Client: How does a nanobody grip a strand surface where greasy valines and isoleucines lie among polar side chains? The target is an RHS repeat protein from an unclassified Clostridium, possibly just one domain.

Target: MDNQSERVVSYDRDGNVQSSITILPTGEVLVDYNYVYDLNGNRLQKVSSKHKNFYTYDSMNRLREASYDARCESFTYDKVGNRLTKTTNDITINLLRKNEIKY

Starting nanobody: QVQLVESGGGLVQAGGSLRLSCAASGFTGIILIMAWYRQAPGKEREWVAAIIVDPGITRYADSVKGRFTISRDNAKNTVYLQMNSLKPEDTAVYYCNVKSRNPLGYTDEYWGQGTQVTVSA

Backbone model:
């Protein structure tokens, strides 16, 4: 039943995921998610009938903000590109420690 | 504006063949799925066949598998349904259905007006 559902992923001409589509065991075909990208290939949106997620990027194509249904996350970066802070719904957490390196 | 124009219906004897076409125009987004449905008098509309445009995957209802073939003309946004070995139970109004992704990322669904297929014994 659920084991016979099939997922099909389509791609734009740049090779980015364009849509996720499910084929039900009955043969009915449903669109799960659509994706939207900027010219640099960064994902701007992931959209379904129930959820619309948004993403923005800084000038260096690093994730700046991710907006989910009930949650918004934003990030800052140090000079070498490590994530420095994460803010979730106005609560900011420092992500780096003196003795910890994230690449 | 988006238009789906169906053609190719008609009257045919059992065992015969028909080819339906659906010409799709006026889309501002990307067509994701093109499909055929049918509805006989007094019955619910039922899915018949679909093509997922990229990468070209086709699927069929069990009642038509092996007899019907869905195909698409990439250059013209036209979908076809080749119906062979037709039976009286294939008698129905056949509808073209298109699902597309609009520029805002939402899926829009469109239906044609239908074309009558009548299969006589």
């Amino acid at each position: 039943m659920d084991n016979q559902s099939e997922r099909v992923v389509s791609y734009d001409r740049d090779g980015n995921v364009q849509s996720s589509i499910t084929i039900l065991p009955t043969g009915e075909v449903l669109v799960d998610y659509n994706y939207v990208y900027d010219l640099n290939g960064n994902r701007l949106q992931k959209v379904s009938s129930k959820h619309k997620n948004f993403y923005t990027y800084d000038s260096m194509n690093r994730l700046r903000e991710a907006s989910y249904d009930a949650r918004c996350e934003s990030f800052t970066y140090d000079k070498v590109g490590n994530r420095l802070t994460k803010t979730t719904n106005d609560i900011t957490i420092n992500l780096l420690r003196k003795n910890e390196i994230k690449y | 504006q988006v238009q789906l124009v169906e053609s190719g219906g008609g009257l045919v004897q059992a065992g015969g063949s028909l080819r339906l076409s659906c010409a799709a125009s006026g889309f501002t987004g990307i067509i994701l799925i093109m499909a055929w449905y049918r509805q006989a008098p007094g019955k619910e509309r039922e899915w018949v066949a679909a093509i997922i445009v990229d990468p070209g995957i086709t699927r069929y209802a069990d009642s038509v598998k092996g007899r019907f073939t869905i195909s698409r003309d990439n250059a013209k946004n036209t979908v076809y349904l080749q119906m062979n070995s037709l039976k009286p139970e294939d008698t129905a109004v056949y509808y073209c259905n298109v699902k597309s992704r609009n520029p805002l990322g939402y899926t829009d669904e469109y239906w044609g007006q239908g074309t009558q297929v009548t299969v006589s014994a």

Consultant: It has to cover the hydrocarbon while giving buried polar groups hydrogen-bond partners. Every structure and binding outcome here is a model's prediction, not a measurement. Numbering is sequential along each chain, not by an antibody scheme. Substitutions are always in the binder and are judged against the parent, the best design so far.

Client: What does L32Q/L104N do, in CDR1 and CDR3?

Consultant: Predicted affinity rises, and this becomes the parent. Like leucine, Q32 rests on the target's V31, but its amide adds hydrogen bonds to S19 and N34. Position 104 only grazes the target with either residue. The new bonds are the likelier cause, though the substitutions are not separated.

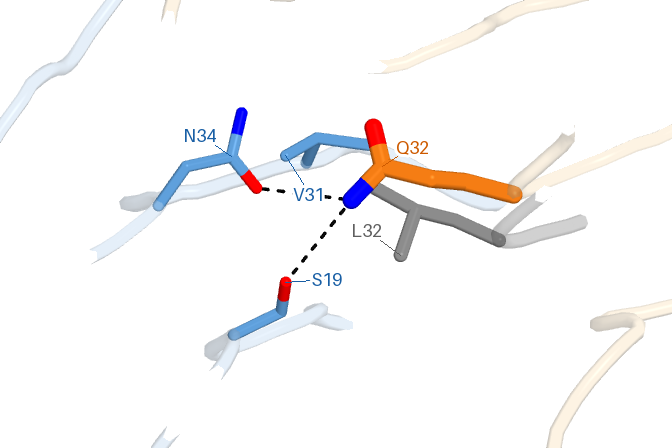
L32Q beside target S19, V31 and N34, with the old side chain gray, the new one orange and target residues blue. Here and below, any dashes link polar atoms that lie close in one sampled model; the description keeps to bonds found in a majority of the models.

Client: And Y106K, in CDR3?

Consultant: Predicted affinity holds steady, so the parent stays. Tyrosine lies against the target's V47 and K52, whereas lysine merely brushes N34 and V47. The ring's packing seems dispensable here.

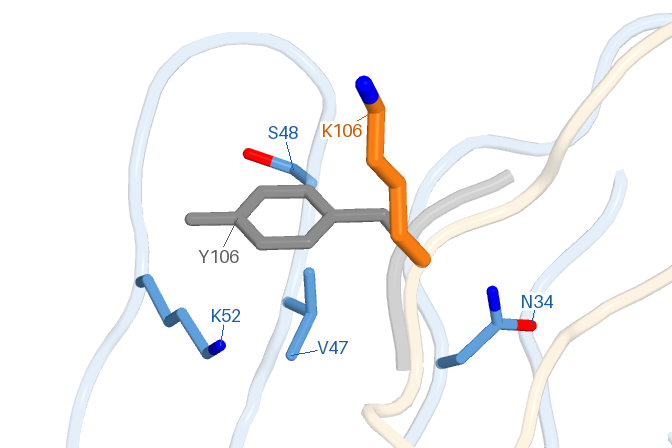
Y106K with target N34, V47, S48 and K52.

Client: What about Q32N with G105A in CDR3?

Consultant: Predicted binding is about the same, and neither is kept. The shorter N32 still touches the target's V31 but loses both hydrogen bonds, while A105 gains contact with V47. A loss and a gain may be cancelling.

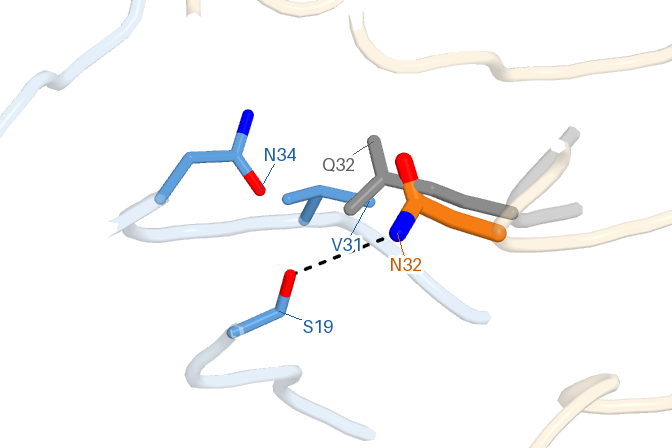
Q32N with target S19, V31 and N34.

Client: And G105A alone?

Consultant: It is predicted to bind more tightly and becomes the parent. Alanine preserves glycine's backbone hydrogen bond to the target's N34 and sets a methyl against V47, a good hydrophobic match. Framework Y37 and W47 also gain contact with target E28 and T26, respectively. This suggests that Q32N offset the benefit in the previous design.

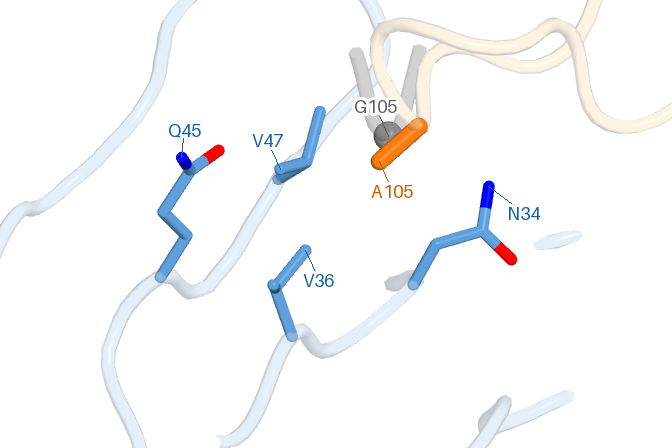
G105A with target N34, V36, Q45 and V47.

Client: How does R101I/Y106S fare, both in CDR3?

Consultant: Predicted affinity falls. Arginine hydrogen-bonds to the target backbone at Q18 and Y35, which isoleucine's side chain cannot do, though it touches Q18 and N34. Serine gives up tyrosine's packing on target V47, S49 and K52. Since lysine was tolerated at 106, I suspect the loss of arginine more.

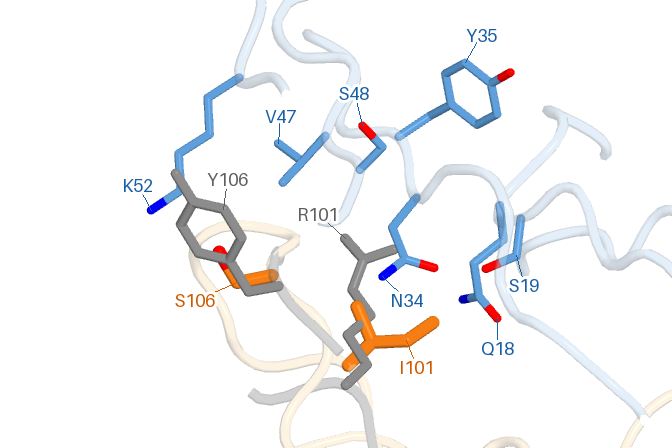
R101I/Y106S with target Q18, N34, Y35, V47 and K52.

Client: What of Q32L/D54E/R101H, which spans all three CDRs?

Consultant: It is a far poorer predicted binder. It removes the glutamine and arginine that hydrogen-bond to the target, and lengthens the CDR2 aspartate lying against target S10. No reliable pose emerges, so the new contacts are unknown.

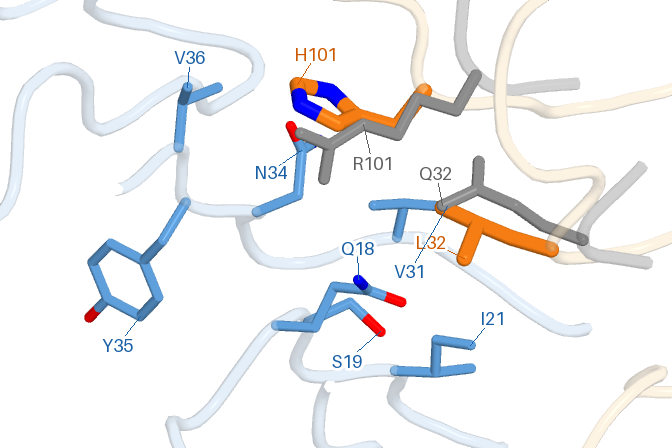
Q32L and R101H with target Q18, S19, V31, N34 and Y35.

Client: And Q32N/R101Q/T107K?

Consultant: Predicted affinity decreases sharply. The binder shifts, with N32 bonding to the target's N34 but not S19, and Q101 missing arginine's backbone partners. In CDR3, T107 offers a methyl for target V31 and a hydroxyl for N34; lysine makes neither contact and just skims K52. Any of these losses could contribute.

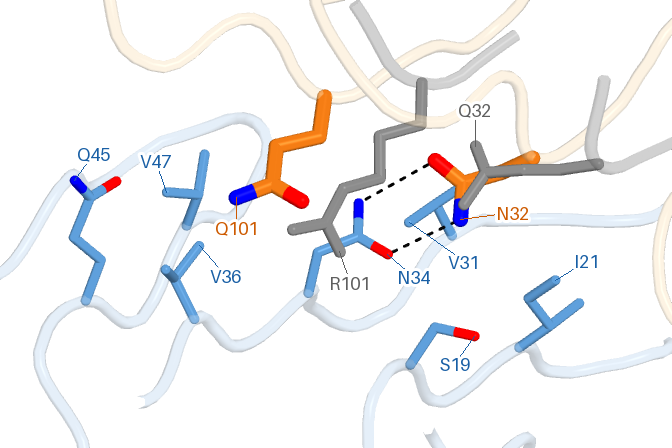
Q32N and R101Q with target S19, V31 and N34.

Client: What happens with Q32A/N104A/A105V?

Consultant: This is predicted to impair binding severely, leaving no trustworthy pose. Alanine removes the amide at 32, and valine may crowd the spot where a methyl meets the target's V47. The parent's N104 bonds to target K52 through its backbone, so the effect of trimming that side chain is unclear.

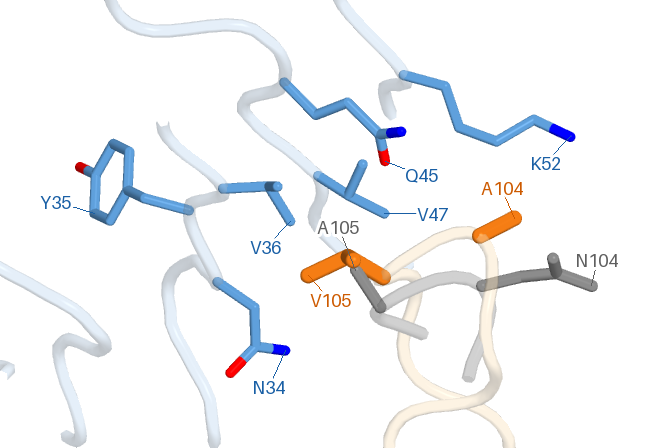
N104A and A105V with target N34, V36, V47 and K52.

Client: How about I52G, in CDR2, with N104Q/Y106R?

Consultant: The design is predicted to bind more weakly. I52 covers the target's hydrophobic patch of V8, I21, I23 and V29, and glycine abandons it. Q104 retains the backbone bond, but R106 puts positive charge near the target's K52. Lost packing and repulsion are both plausible, though lysine at 106 carried no evident cost.

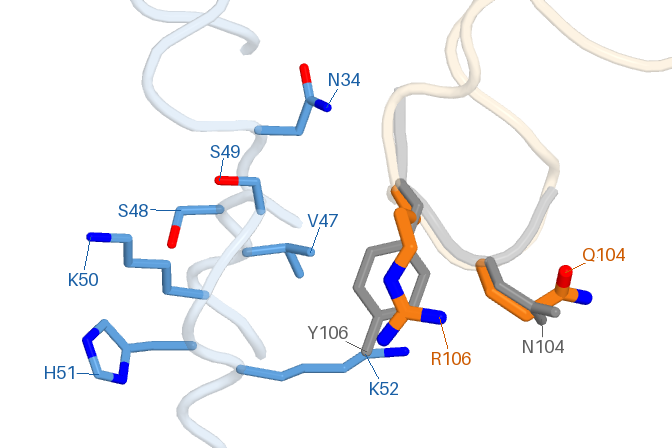
N104Q and Y106R with target V47, S49 and K52.

Client: And I52F/R101Y/T107M?

Consultant: Predicted affinity falls steeply, and the model cannot place the binder with confidence. Phenylalanine may be too bulky for the patch that isoleucine covers, while the other substitutions replace two hydrogen-bonding side chains. The causes cannot be disentangled.

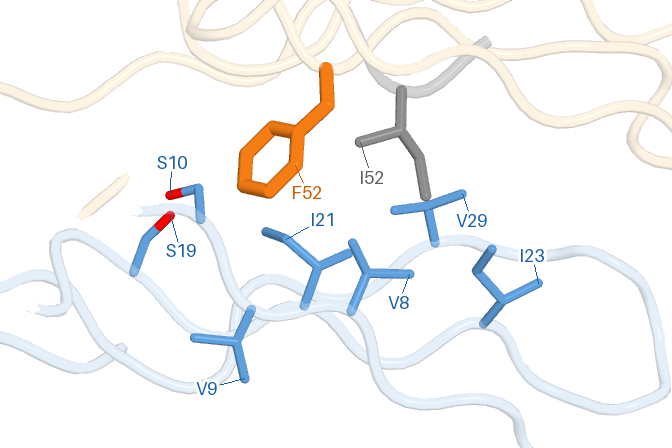
I52F with target V8, I21, I23 and V29.

Client: What does I52V/Y106F give?

Consultant: Predicted affinity is essentially unchanged, and the parent stands. Valine keeps the target's I21 and V29 but no longer reaches V8 or I23. Phenylalanine still lies on target V47 and K52, losing S49. A smaller branched residue apparently suffices at 52, and tyrosine's hydroxyl seems unnecessary.

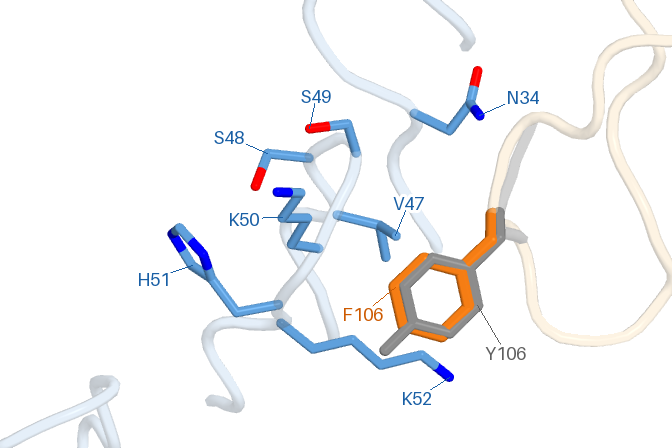
Y106F with target V47, S49 and K52.

Client: What about P55K/I57Y, in CDR2, with R101H?

Consultant: It is predicted to bind much more weakly. K55 makes fuller contact with the target's V8 than proline does, and Y57 touches it as isoleucine does. H101 meets target N34 and V47 but lacks arginine's backbone bonds, and Q32 loses its bond to target S19. The polar losses may outweigh any added packing.

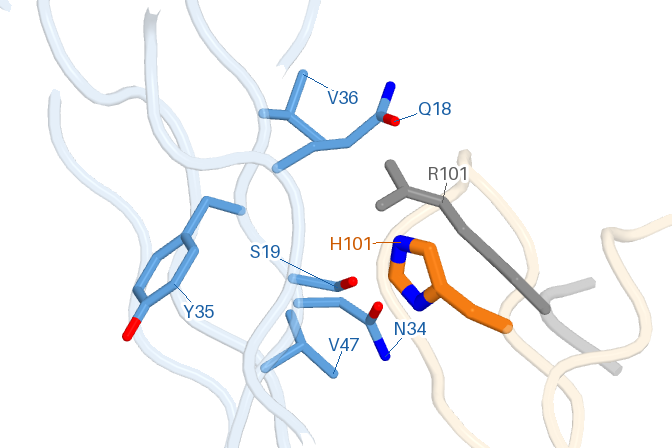
R101H with target Q18, N34, Y35 and V47.

Client: And I52L/R59T/T107R?

Consultant: Predicted affinity drops a long way. Leucine covers only V8 and I21 of the target's patch. In CDR2, T59 trades a salt bridge with target E6 for a hydrogen bond to the G27 backbone. R107 still touches target V31 but loses the bond to N34, and Q32 lets go of S19. No single culprit can be identified.

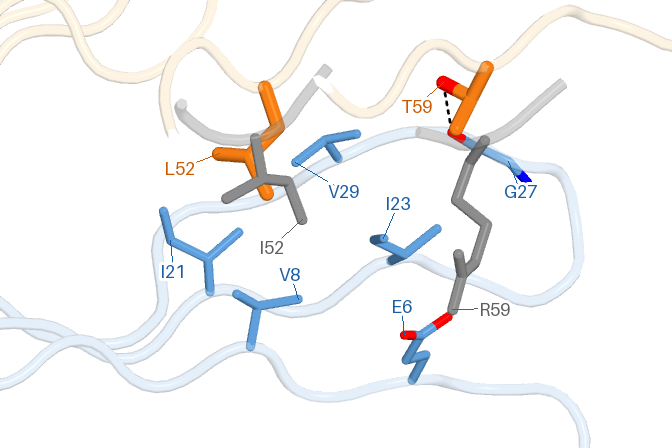
I52L and R59T with target E6, V8, I21, I23, G27 and V29.

Client: How does Q32I/R59V/R101L compare?

Consultant: It is a poorer predicted binder. I32 hardly reaches the target, V59 keeps contact with target I23 but forfeits the salt bridge, and L101 touches target N34 without bonding to the backbone. Hydrocarbon replaces three polar side chains, probably leaving their partners unsatisfied.

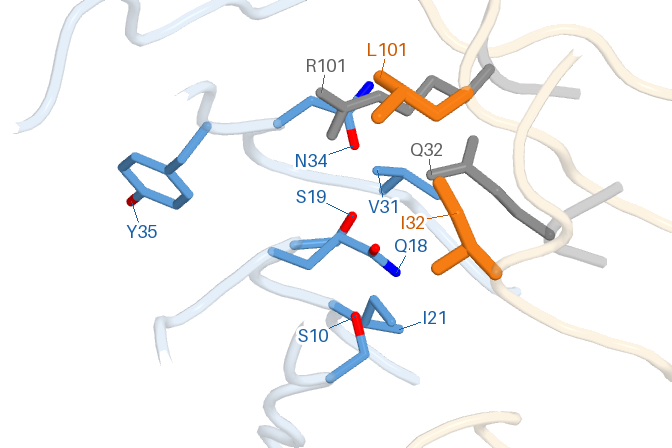
Q32I and R101L with target Q18, S19, V31, N34 and Y35.

Client: What of D54N/R59N/S100A?

Consultant: It is predicted to improve binding, and all three pass into the parent. D54 simply rests on the target's S10, whereas N54 adds a bond to S10 through its own backbone, plus bonds to the Y11 backbone and Q18. Unlike a carboxylate, its amide can donate as well as accept, which may explain the gain. N59 exchanges the salt bridge for a bond to the target's G27 backbone, and position 100 in CDR3 makes no lasting contact either way. No substitution's share is isolated.

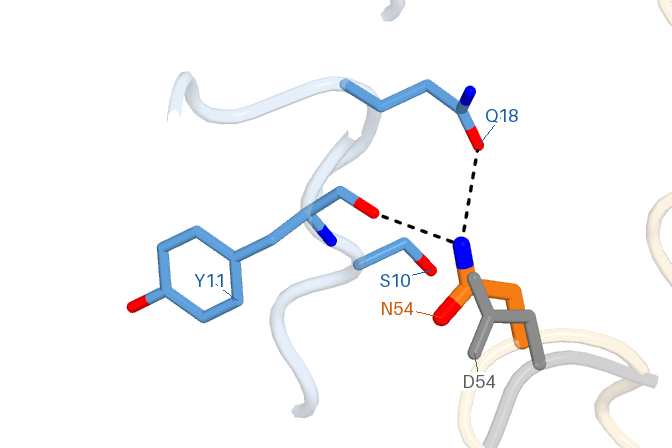
D54N with target S10, Y11 and Q18.

Client: And N59R/A105G/T107R?

Consultant: Predicted affinity decreases greatly, with no dependable pose. Two substitutions restore starting residues, giving up the asparagine that bonds to target G27 and the methyl against V47. Both occur in earlier parents that dock, so suspicion falls on the long, charged arginine replacing threonine.

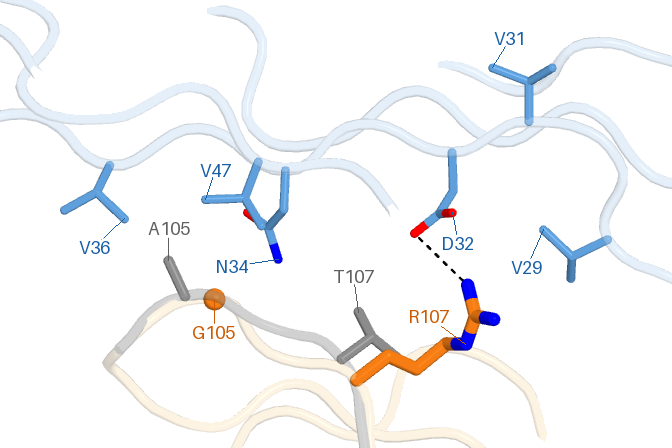
A105G and T107R with target V31, N34 and V47.

Client: What does N54I/N104S/Y106A do?

Consultant: It is predicted to bind far more weakly, and its placement is uncertain. Isoleucine cannot supply asparagine's side-chain hydrogen bonds, serine shortens 104, and alanine removes the ring lying on the target's V47 and K52. The loss at 54 is a plausible cause, but is not tested alone.

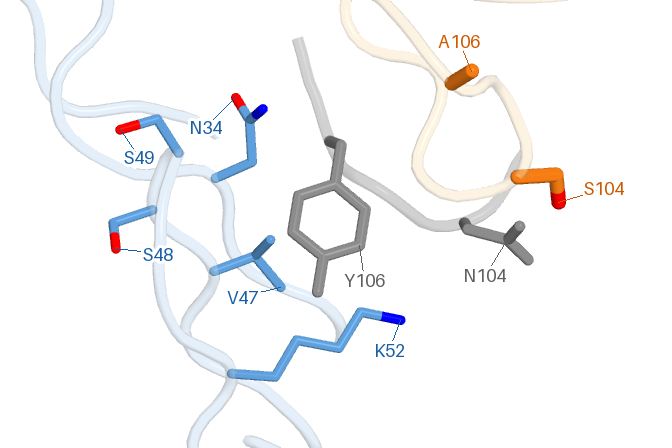
N104S and Y106A, laid onto the parent's pose, with target N34, V47, S49 and K52.

Client: Which design comes out best overall?

Consultant: The one carrying L32Q/D54N/R59N/S100A/L104N/G105A. It is a far better predicted binder than the start, although its modelled interface is only moderately confident.

Final nanobody: QVQLVESGGGLVQAGGSLRLSCAASGFTGIIQIMAWYRQAPGKEREWVAAIIVNPGITNYADSVKGRFTISRDNAKNTVYLQMNSLKPEDTAVYYCNVKARNPNAYTDEYWGQGTQVTVSA

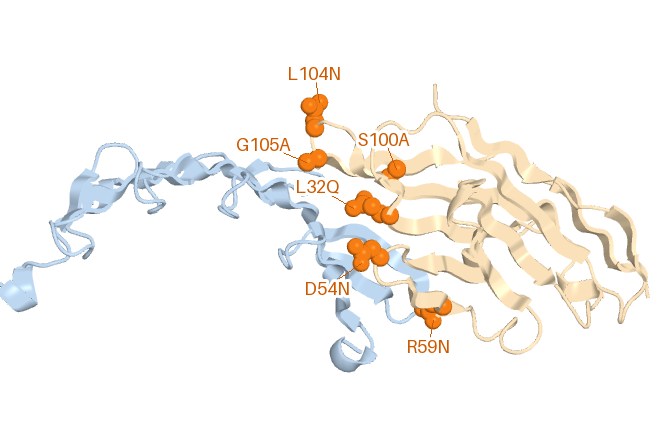
The final complex, with the target pale blue, the binder pale orange and side chains that differ from the start as orange spheres.

Client: So what does this target want from a binder?

Consultant: The predictions favor compact hydrophobic contacts bordered by hydrogen bonds. That means isoleucine or valine at binder position 52 for the target's I21 and V29, supported by I33 and I57, and alanine at 105 against target V47. Framework Y37 and W47 meet the target around E28.

Among polar residues, they favor glutamine at 32 for target S19 and N34, asparagine at 54 near S10 and Q18, arginine at 101 for the Y35 backbone, and threonine at 107 for V31 and N34. Every design replacing R101 or T107 loses predicted affinity, though always alongside other substitutions. Position 106 tolerates phenylalanine or lysine, and the salt bridge from 59 appears optional.

They argue against shortening Q32 and, more tentatively, against stripping the side chain from 52, adding bulk at 105 or 107, and putting hydrocarbon where the target offers hydrogen bonds.